# Substitutions in a minibinder against a YceI family protein

The target is a YceI family protein from the Telluria group, possibly a single domain of it.

Target sequence: MLQIDSARSLIAVTVRRGGVLARLGHDHVVAAHAISGTVWPARNRADLQFRLDELTVDKADLRKVAGLDTQPSADAIAGTRHNMLTKVLDAERFPIVSIHAERGADGQPLQVAITLHGVTRTLAIPVVLREENGVINVTGTVNLKQTDFGLTPFSVMGGAMAVQDQMALRFDISAH

Starting binder, 79 residues: GDYDAEAFLWALKPDLTREEVVELIDFLLRALRRMERDGDDSEESRRERREMRAYLRAIFRHFGEEDPELVRRFADEDF

Co-folded model of the target and the binder:
Amino acid sequence: MLQIDSARSLIAVTVRRGGVLARLGHDHVVAAHAISGTVWPARNRADLQFRLDELTVDKADLRKVAGLDTQPSADAIAGTRHNMLTKVLDAERFPIVSIHAERGADGQPLQVAITLHGVTRTLAIPVVLREENGVINVTGTVNLKQTDFGLTPFSVMGGAMAVQDQMALRFDISAH
Amino acid sequence: GDYDAEAFLWALKPDLTREEVVELIDFLLRALRRMERDGDDSEESRRERREMRAYLRAIFRHFGEEDPELVRRFADEDF
Repeated sequence: MLQIDSARSLIAVTVRRGGVLARLGHDHVVAAHAISGTVWPARNRADLQFRLDELTVDKADLRKVAGLDTQPSADAIAGTRHNMLTKVLDAERFPIVSIHAERGADGQPLQVAITLHGVTRTLAIPVVLREENGVINVTGTVNLKQTDFGLTPFSVMGGAMAVQDQMALRFDISAH
Repeated sequence: GDYDAEAFLWALKPDLTREEVVELIDFLLRALRRMERDGDDSEESRRERREMRAYLRAIFRHFGEEDPELVRRFADEDF
């Protein structure tokens, strides 16, 4: 069995602004870096987890990769993080995201069960899987909806400024 | 403190122009004046008006110290 290499692993989530005053708001990138877990290659299984309070918000390099060409101030980042953890994710009550992945006989797509906000959703995620020198690497993208996990996307002014429901995930996960 | 008003400010992009701030203030003022004109005395309606006033005050606290023209432009408004 292999362990997740958190130093070489990333899950990045891009969310887009919405509402009639969306132009006054901001898109965001949220990322999990401190990902832990175990991969059992012989069983075609993996279990991953990360804490919501260890997510980063709007790191400049990740914003650039996502094509977002502005940078929020440090105060705005801290506020976005607070809103995300307290008003959207309820991270005090549901602090952990858990991911259970299974690989079928043909190796694609992965069957992935994601538990977020106490709600589990299972989906088929196409991935690029590489295995070399005892290292497994998995990359891909997937779109999720906040409402599928019982979340209400952040909004103010009755929805005039809001975050869209879609979460665009990009992941790059390594295990050794 | 009043975290809901701070949460609103943090949703704003960092490089708002004066005209974008004016647009935001105008939007909030129009909404507040409509609520005042249509006004019932329900707790829900009173809470909505209080929230709009809190947003307006937060905007002026945040932007007004560095932009006196913004303050002068809305000097006759009461909220």

The binder's first helix meets the target through D4, which pairs with target K87, F8, which rests on target V156 and M157, and W10, which lies against target D75, A76 and G79. In the following loop, binder K13 hydrogen-bonds to the backbone of target R23 and L24. Binder L24, F27 and L28 in the second helix and Y55 in the third gather around target M157, while binder E23 forms a salt bridge with target R23.

Every structure here is modelled, and each substitution's effect is computed rather than measured. Substitutions always refer to the binder, and each round starts from the running best.

## Round 1: P14L

Q: Is the P14L variant predicted to bind less well than the running best?

A: Yes, less well. Binder P14 sits in the loop against target H26, and the leucine variant cannot be placed reliably. Proline restricts the backbone, so it may hold this loop in shape. P14 stays.

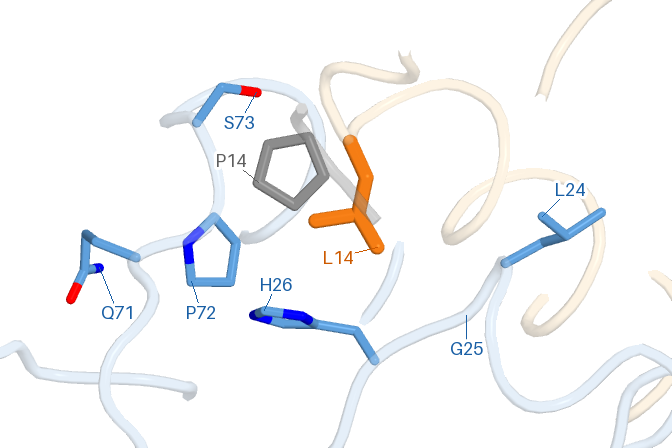
P14L laid onto the earlier pose near target L24, G25 and H26, with the old side chain gray, the new one orange and target residues blue. Dashes in these pictures mark polar contacts in a single prediction; the text counts only contacts that most of the models share.

## Round 2: F8W, W10N, L16R

Q: Do F8W, W10N and L16R together help or harm predicted binding?

A: They harm it. The original residues cover target V156 and M157, the helix around target A76, and target L24, respectively. The variant has no dependable pose. It crowds one hydrophobic position and makes the others polar, but the blame cannot be divided. All are dropped.

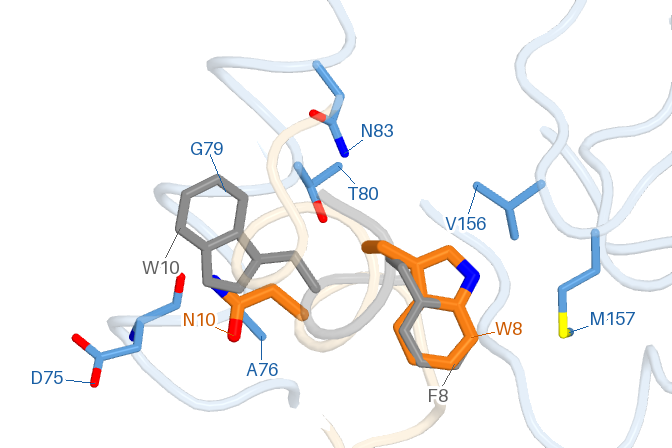
W10N and F8W laid onto the earlier pose, near target A76, G79, V156 and M157.

## Round 3: E20D

Q: Does E20D damage modelled binding?

A: It doesn't; predicted binding is stable. The shorter acid in the second helix still touches target L24 and adds a salt bridge to target R23. That pairing brings no evident gain, perhaps because binder E23 already engages this arginine. E20 stays.

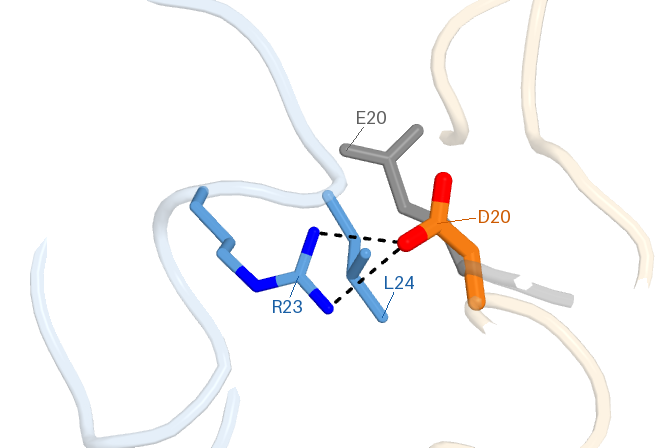
E20D beside target R23 and L24.

## Round 4: Y3E

Q: How would you describe the predicted impact of Y3E?

A: Negligible, most likely. Neither tyrosine nor glutamate at this first-helix position holds a steady contact with the target. Y3 stays.

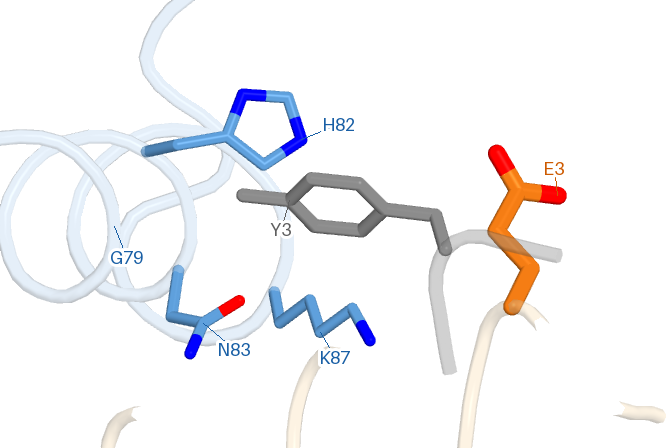
Y3E near target H82, N83 and K87.

## Round 5: Y3Q

Q: Does Y3Q compromise recognition of the target in the model?

A: No, predicted recognition is about the same, although this variant's pose is uncertain. Tyrosine has no lasting contact to lose here, and neutral glutamine offers no advantage. Y3 stays again.

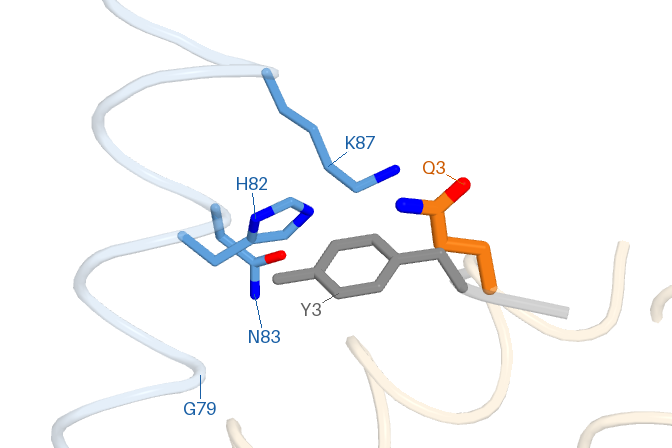
Y3Q near target H82, N83 and K87.

## Round 6: A11M

Q: True or false: A11M makes the design a weaker predicted binder.

A: False, it is predicted to become far stronger. Alanine, at the end of the first helix, only grazes the target. Methionine reaches target F154, V156, M161 and A162. Its long, flexible, nonpolar side chain apparently fills a hydrophobic recess, outweighing the lost contact between binder K13 and target H26. A11M joins the running best.

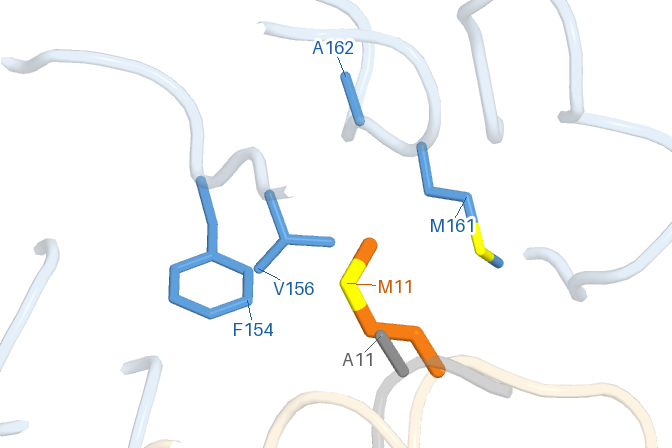
A11M among target F154, V156, M161 and A162.

## Round 7: L12I, L28Y, Y55Q

Q: Is the L12I, L28Y, Y55Q variant expected to bind less well than the running best?

A: Yes, less well. Binder I12 keeps its contact with target M161, and binder Y28 stays on target M157. Glutamine at 55, however, only brushes M157, whereas tyrosine covered it and target V156. Losing that ring is a plausible cause, though it is not tested alone. None is kept.

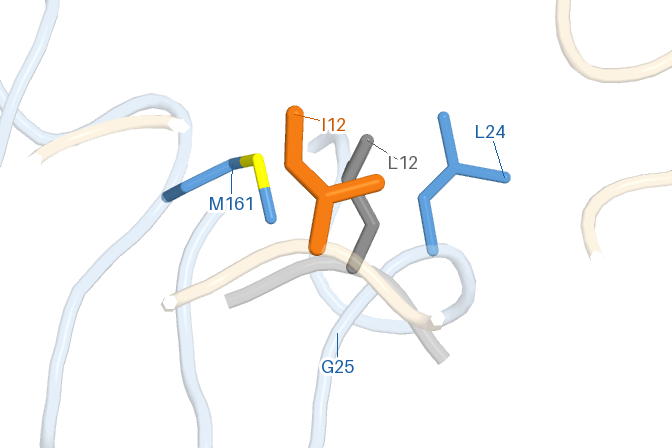
L12I near target L24, G25 and M161.

## Round 8: F27Y, E48L, M52Y

Q: Do F27Y, E48L and M52Y help or harm modelled binding?

A: They help. Binder Y27 retains the phenylalanine's contacts with target V20, L21 and A160 and also reaches target M157. In the third helix, Y52 lies on M157 as methionine did, while position 48 has no steady target contact either way. Binder A7 also settles against target F154. The rings may enclose M157 more fully, but the credit belongs to the group, and all are carried forward.

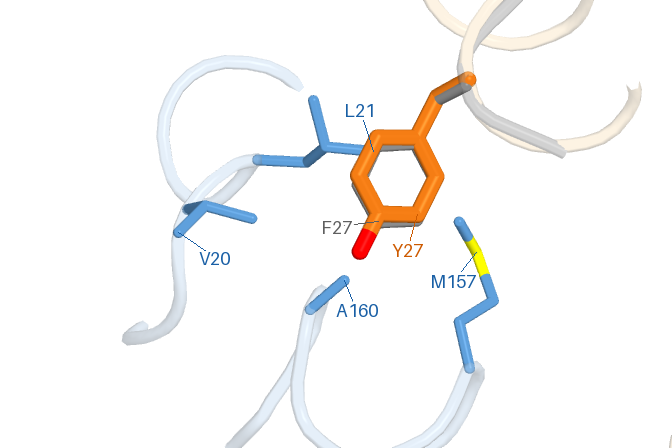
F27Y beside target V20, L21, M157 and A160.

## Round 9: M11D

Q: Does M11D damage predicted binding?

A: It does; binding suffers in the model. Aspartate hydrogen-bonds to target H28 but gives up methionine's packing on target F154, V156, M161 and A162. Like alanine, it is probably too short to fill the recess, and its charge suits those surroundings poorly. M11 stays.

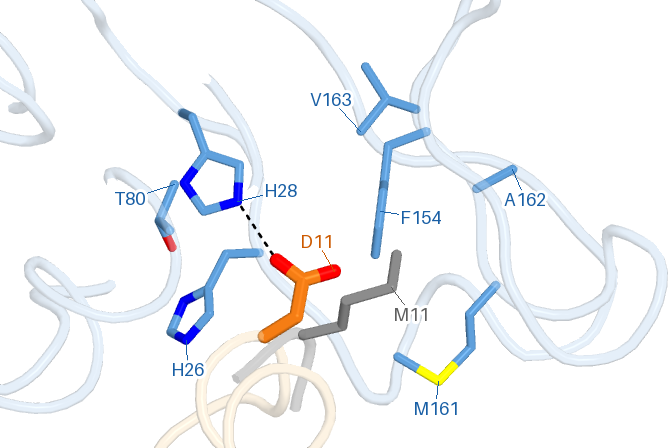
M11D near target H28, F154, M161 and A162.

## Round 10: Y52V

Q: What impact is Y52V expected to have on binding?

A: Negative, most likely. Valine loses tyrosine's contact with target M157, and binder Y27 slips off that residue too. Methionine and tyrosine both span the gap, so reach seems to matter. Y52 stays, though this does not establish that it beats the original methionine.

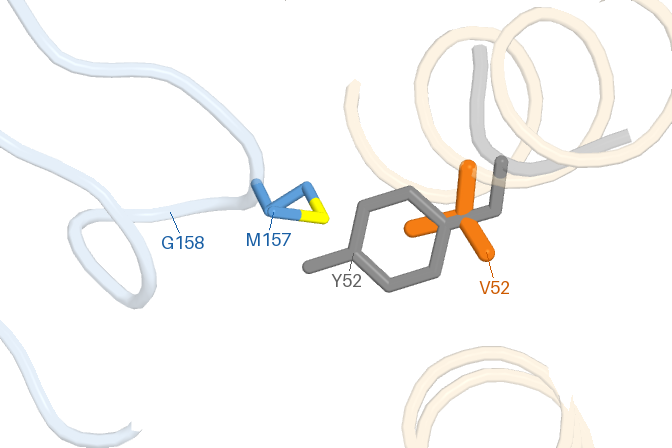
Y52V near target M157 and G158.

## Round 11: F8L

Q: Does F8L compromise predicted recognition of the target?

A: No, recognition improves in the model. Both residues rest on target M157, so the contacts do not explain the gain. Leucine may simply fit more easily beside the enlarged binder residue 11. F8L is carried forward.

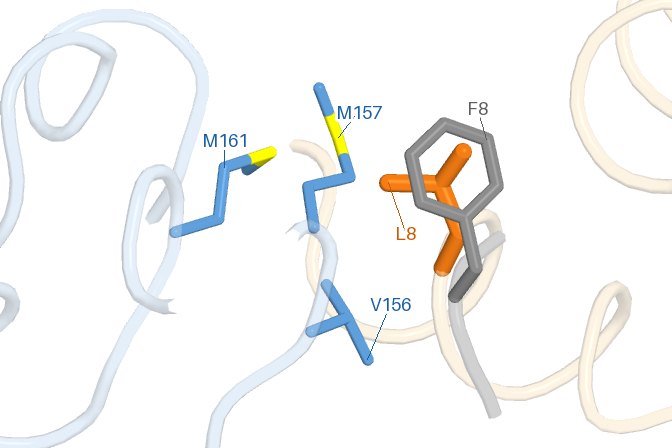
F8L beside target V156, M157 and M161.

## Round 12: L8I, P14L, E23D

Q: True or false: L8I, P14L and E23D together weaken predicted binding.

A: True, it is predicted to be far weaker, and the pose shifts. Isoleucine at 8 loses target M157, leucine at 14 loses the proline's contact with target T70, and binder M11 leaves target F154. Binder D23 preserves the salt bridge to target R23, and binder D15 gains hydrogen bonds to target S73. P14L was unfavorable alone, making it a suspect, but isoleucine's different branching may contribute. All are dropped.

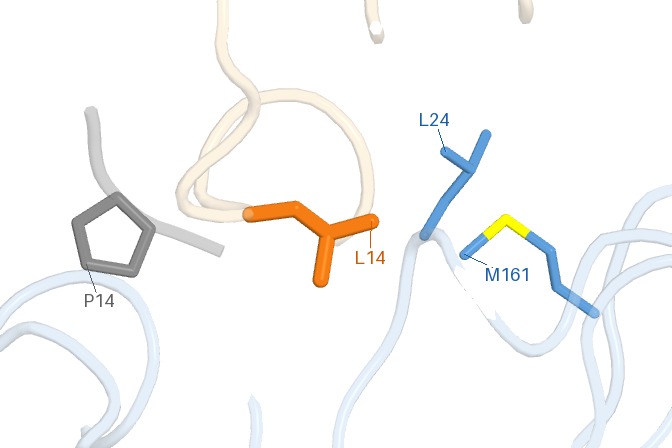
P14L near target L24 and M161, with the old binder laid onto the new pose.

## Round 13: D4A

Q: Is the D4A variant predicted to bind less well than the running best?

A: No, it is predicted to bind better. Alanine gives up the salt bridge to target K87 and only skims target V156, but binder Y3 now packs against and hydrogen-bonds to target N83. Exposed salt bridges often contribute little, and helix-favoring alanine may let this end of the binder settle differently. D4A is carried forward.

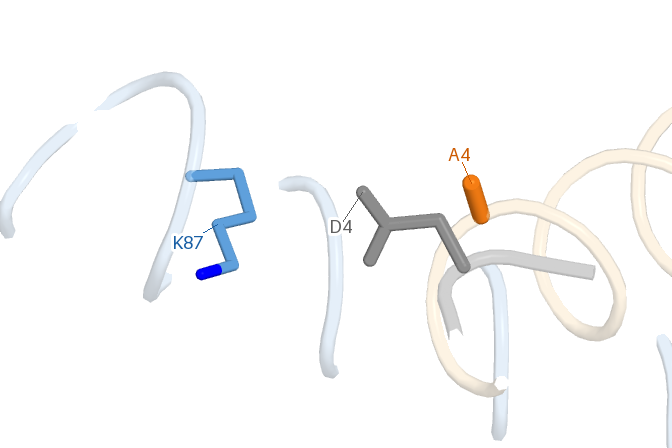
D4A near target K87.

## Round 14: L56V

Q: Does L56V help or harm computed binding?

A: It harms it. Neither residue at this third-helix position holds a target contact, yet binder P14 loses touch with target T70. The effect is presumably indirect, with the smaller valine perhaps loosening the binder's own packing. L56 stays.

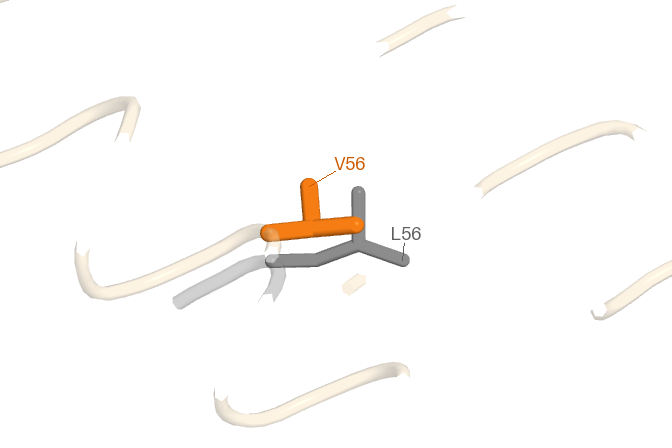
L56V, with no target residue close enough to be drawn.

## Round 15: E19D

Q: Does E19D damage binding in the model?

A: It doesn't; predicted binding is stable. The substitution preserves the charge at a second-helix position where neither acid steadily meets the target. E19 stays.

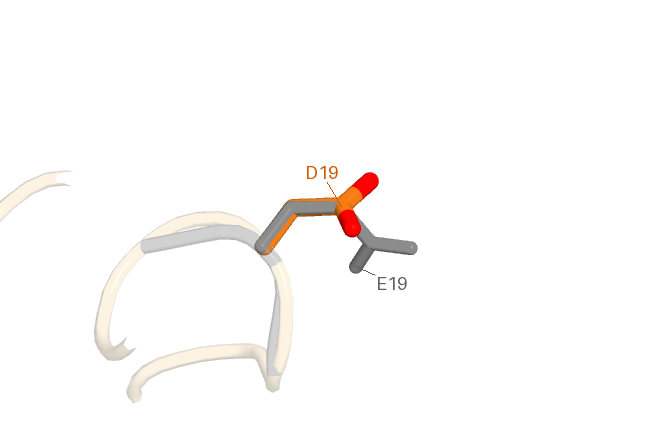
E19D, with no target residue within drawing range.

## Round 16: E6Q, R37A, E51D

Q: How would you describe the predicted impact of E6Q, R37A and E51D?

A: Negative, most likely. These positions, one in each helix, lack steady target contacts before and after. Binder L12 even gains contacts with target L24 and H26, so the interface does not explain the decline. None is kept.

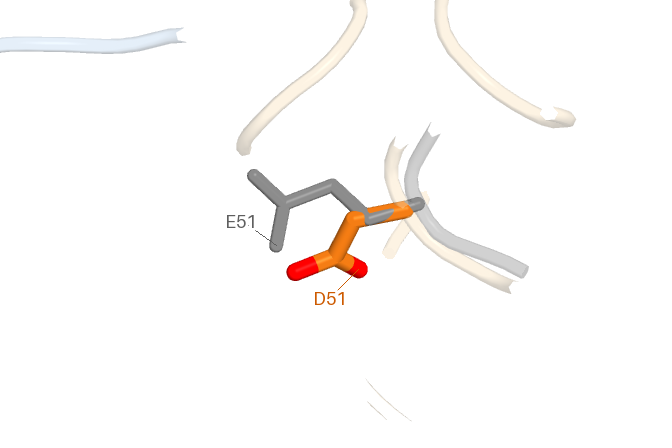
E51D, with no target residue near enough to show.

## Round 17: E6Q

Q: Does E6Q alone compromise modelled recognition?

A: No, predicted recognition is essentially unaffected. Neither side chain engages the target, and removing this charge seems insufficient to explain the previous result. E6 stays.

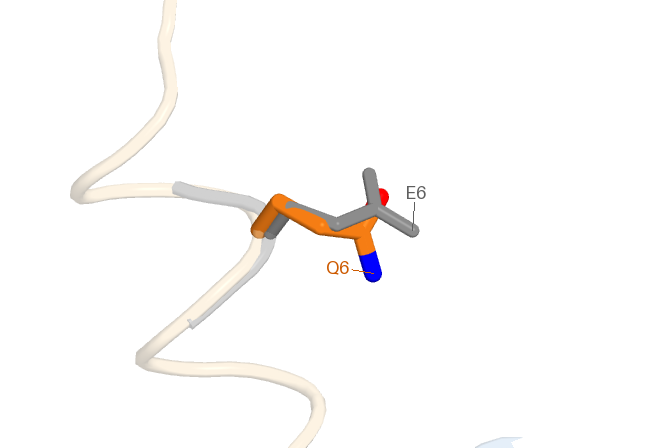
E6Q, with no target residue close enough to appear.

## Round 18: E6Q, E43P, E51D

Q: True or false: E6Q, E43P and E51D make a weaker predicted binder.

A: False; predicted binding barely shifts. None of these positions holds a target contact, although binder P14 loses target T70. Because E6Q and E51D are tolerated here, suspicion for round 16 falls on R37A, which is never tested alone. The running best stands.

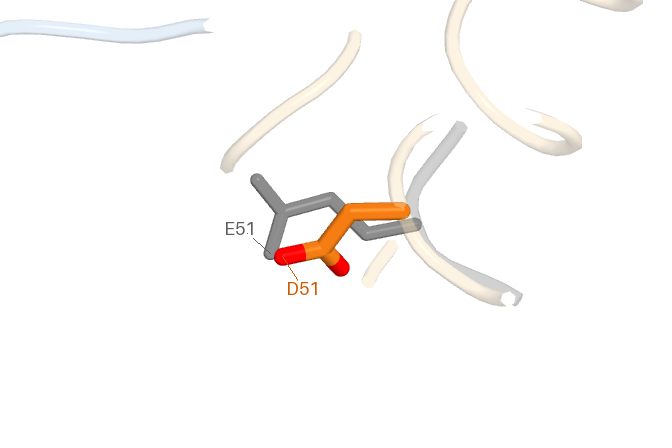
E51D, with no target residue in drawing range.

## The final design

The overall best is the round 13 design, carrying D4A, F8L, A11M, F27Y, E48L and M52Y. It is predicted to bind far better than the start, with a confidently modelled interface.

Final sequence: GDYAAEALLWMLKPDLTREEVVELIDYLLRALRRMERDGDDSEESRRLRREYRAYLRAIFRHFGEEDPELVRRFADEDF

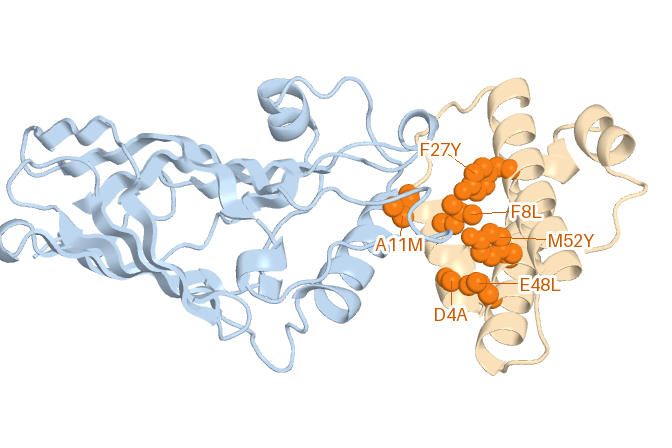
The final complex, with the target pale blue, the binder pale orange and side chains that differ from the start as orange spheres.

## What this target wants from a binder

The predictions favor hydrophobic coverage of the target loop from F154 to A162. Binder position 11 does best with a long nonpolar side chain, methionine, and position 8 prefers leucine to phenylalanine. Binder L24, Y27, L28, Y52 and Y55 surround target M157, with Y52 and Y55 also hydrogen-bonding to its backbone.

Around this center, the favored design keeps binder P14, the K13 backbone bonds, the E23 salt bridge to target R23, and W10 against the target helix. Alanine is preferred to aspartate at binder position 4, with neighboring Y3 meeting target N83.

The predictions argue against a short or acidic residue at binder position 11, leucine at 14, and valine at 52 or 56. New salt bridges or hydrogen bonds bring no reliable modelled gain, especially when they come at the cost of hydrophobic packing.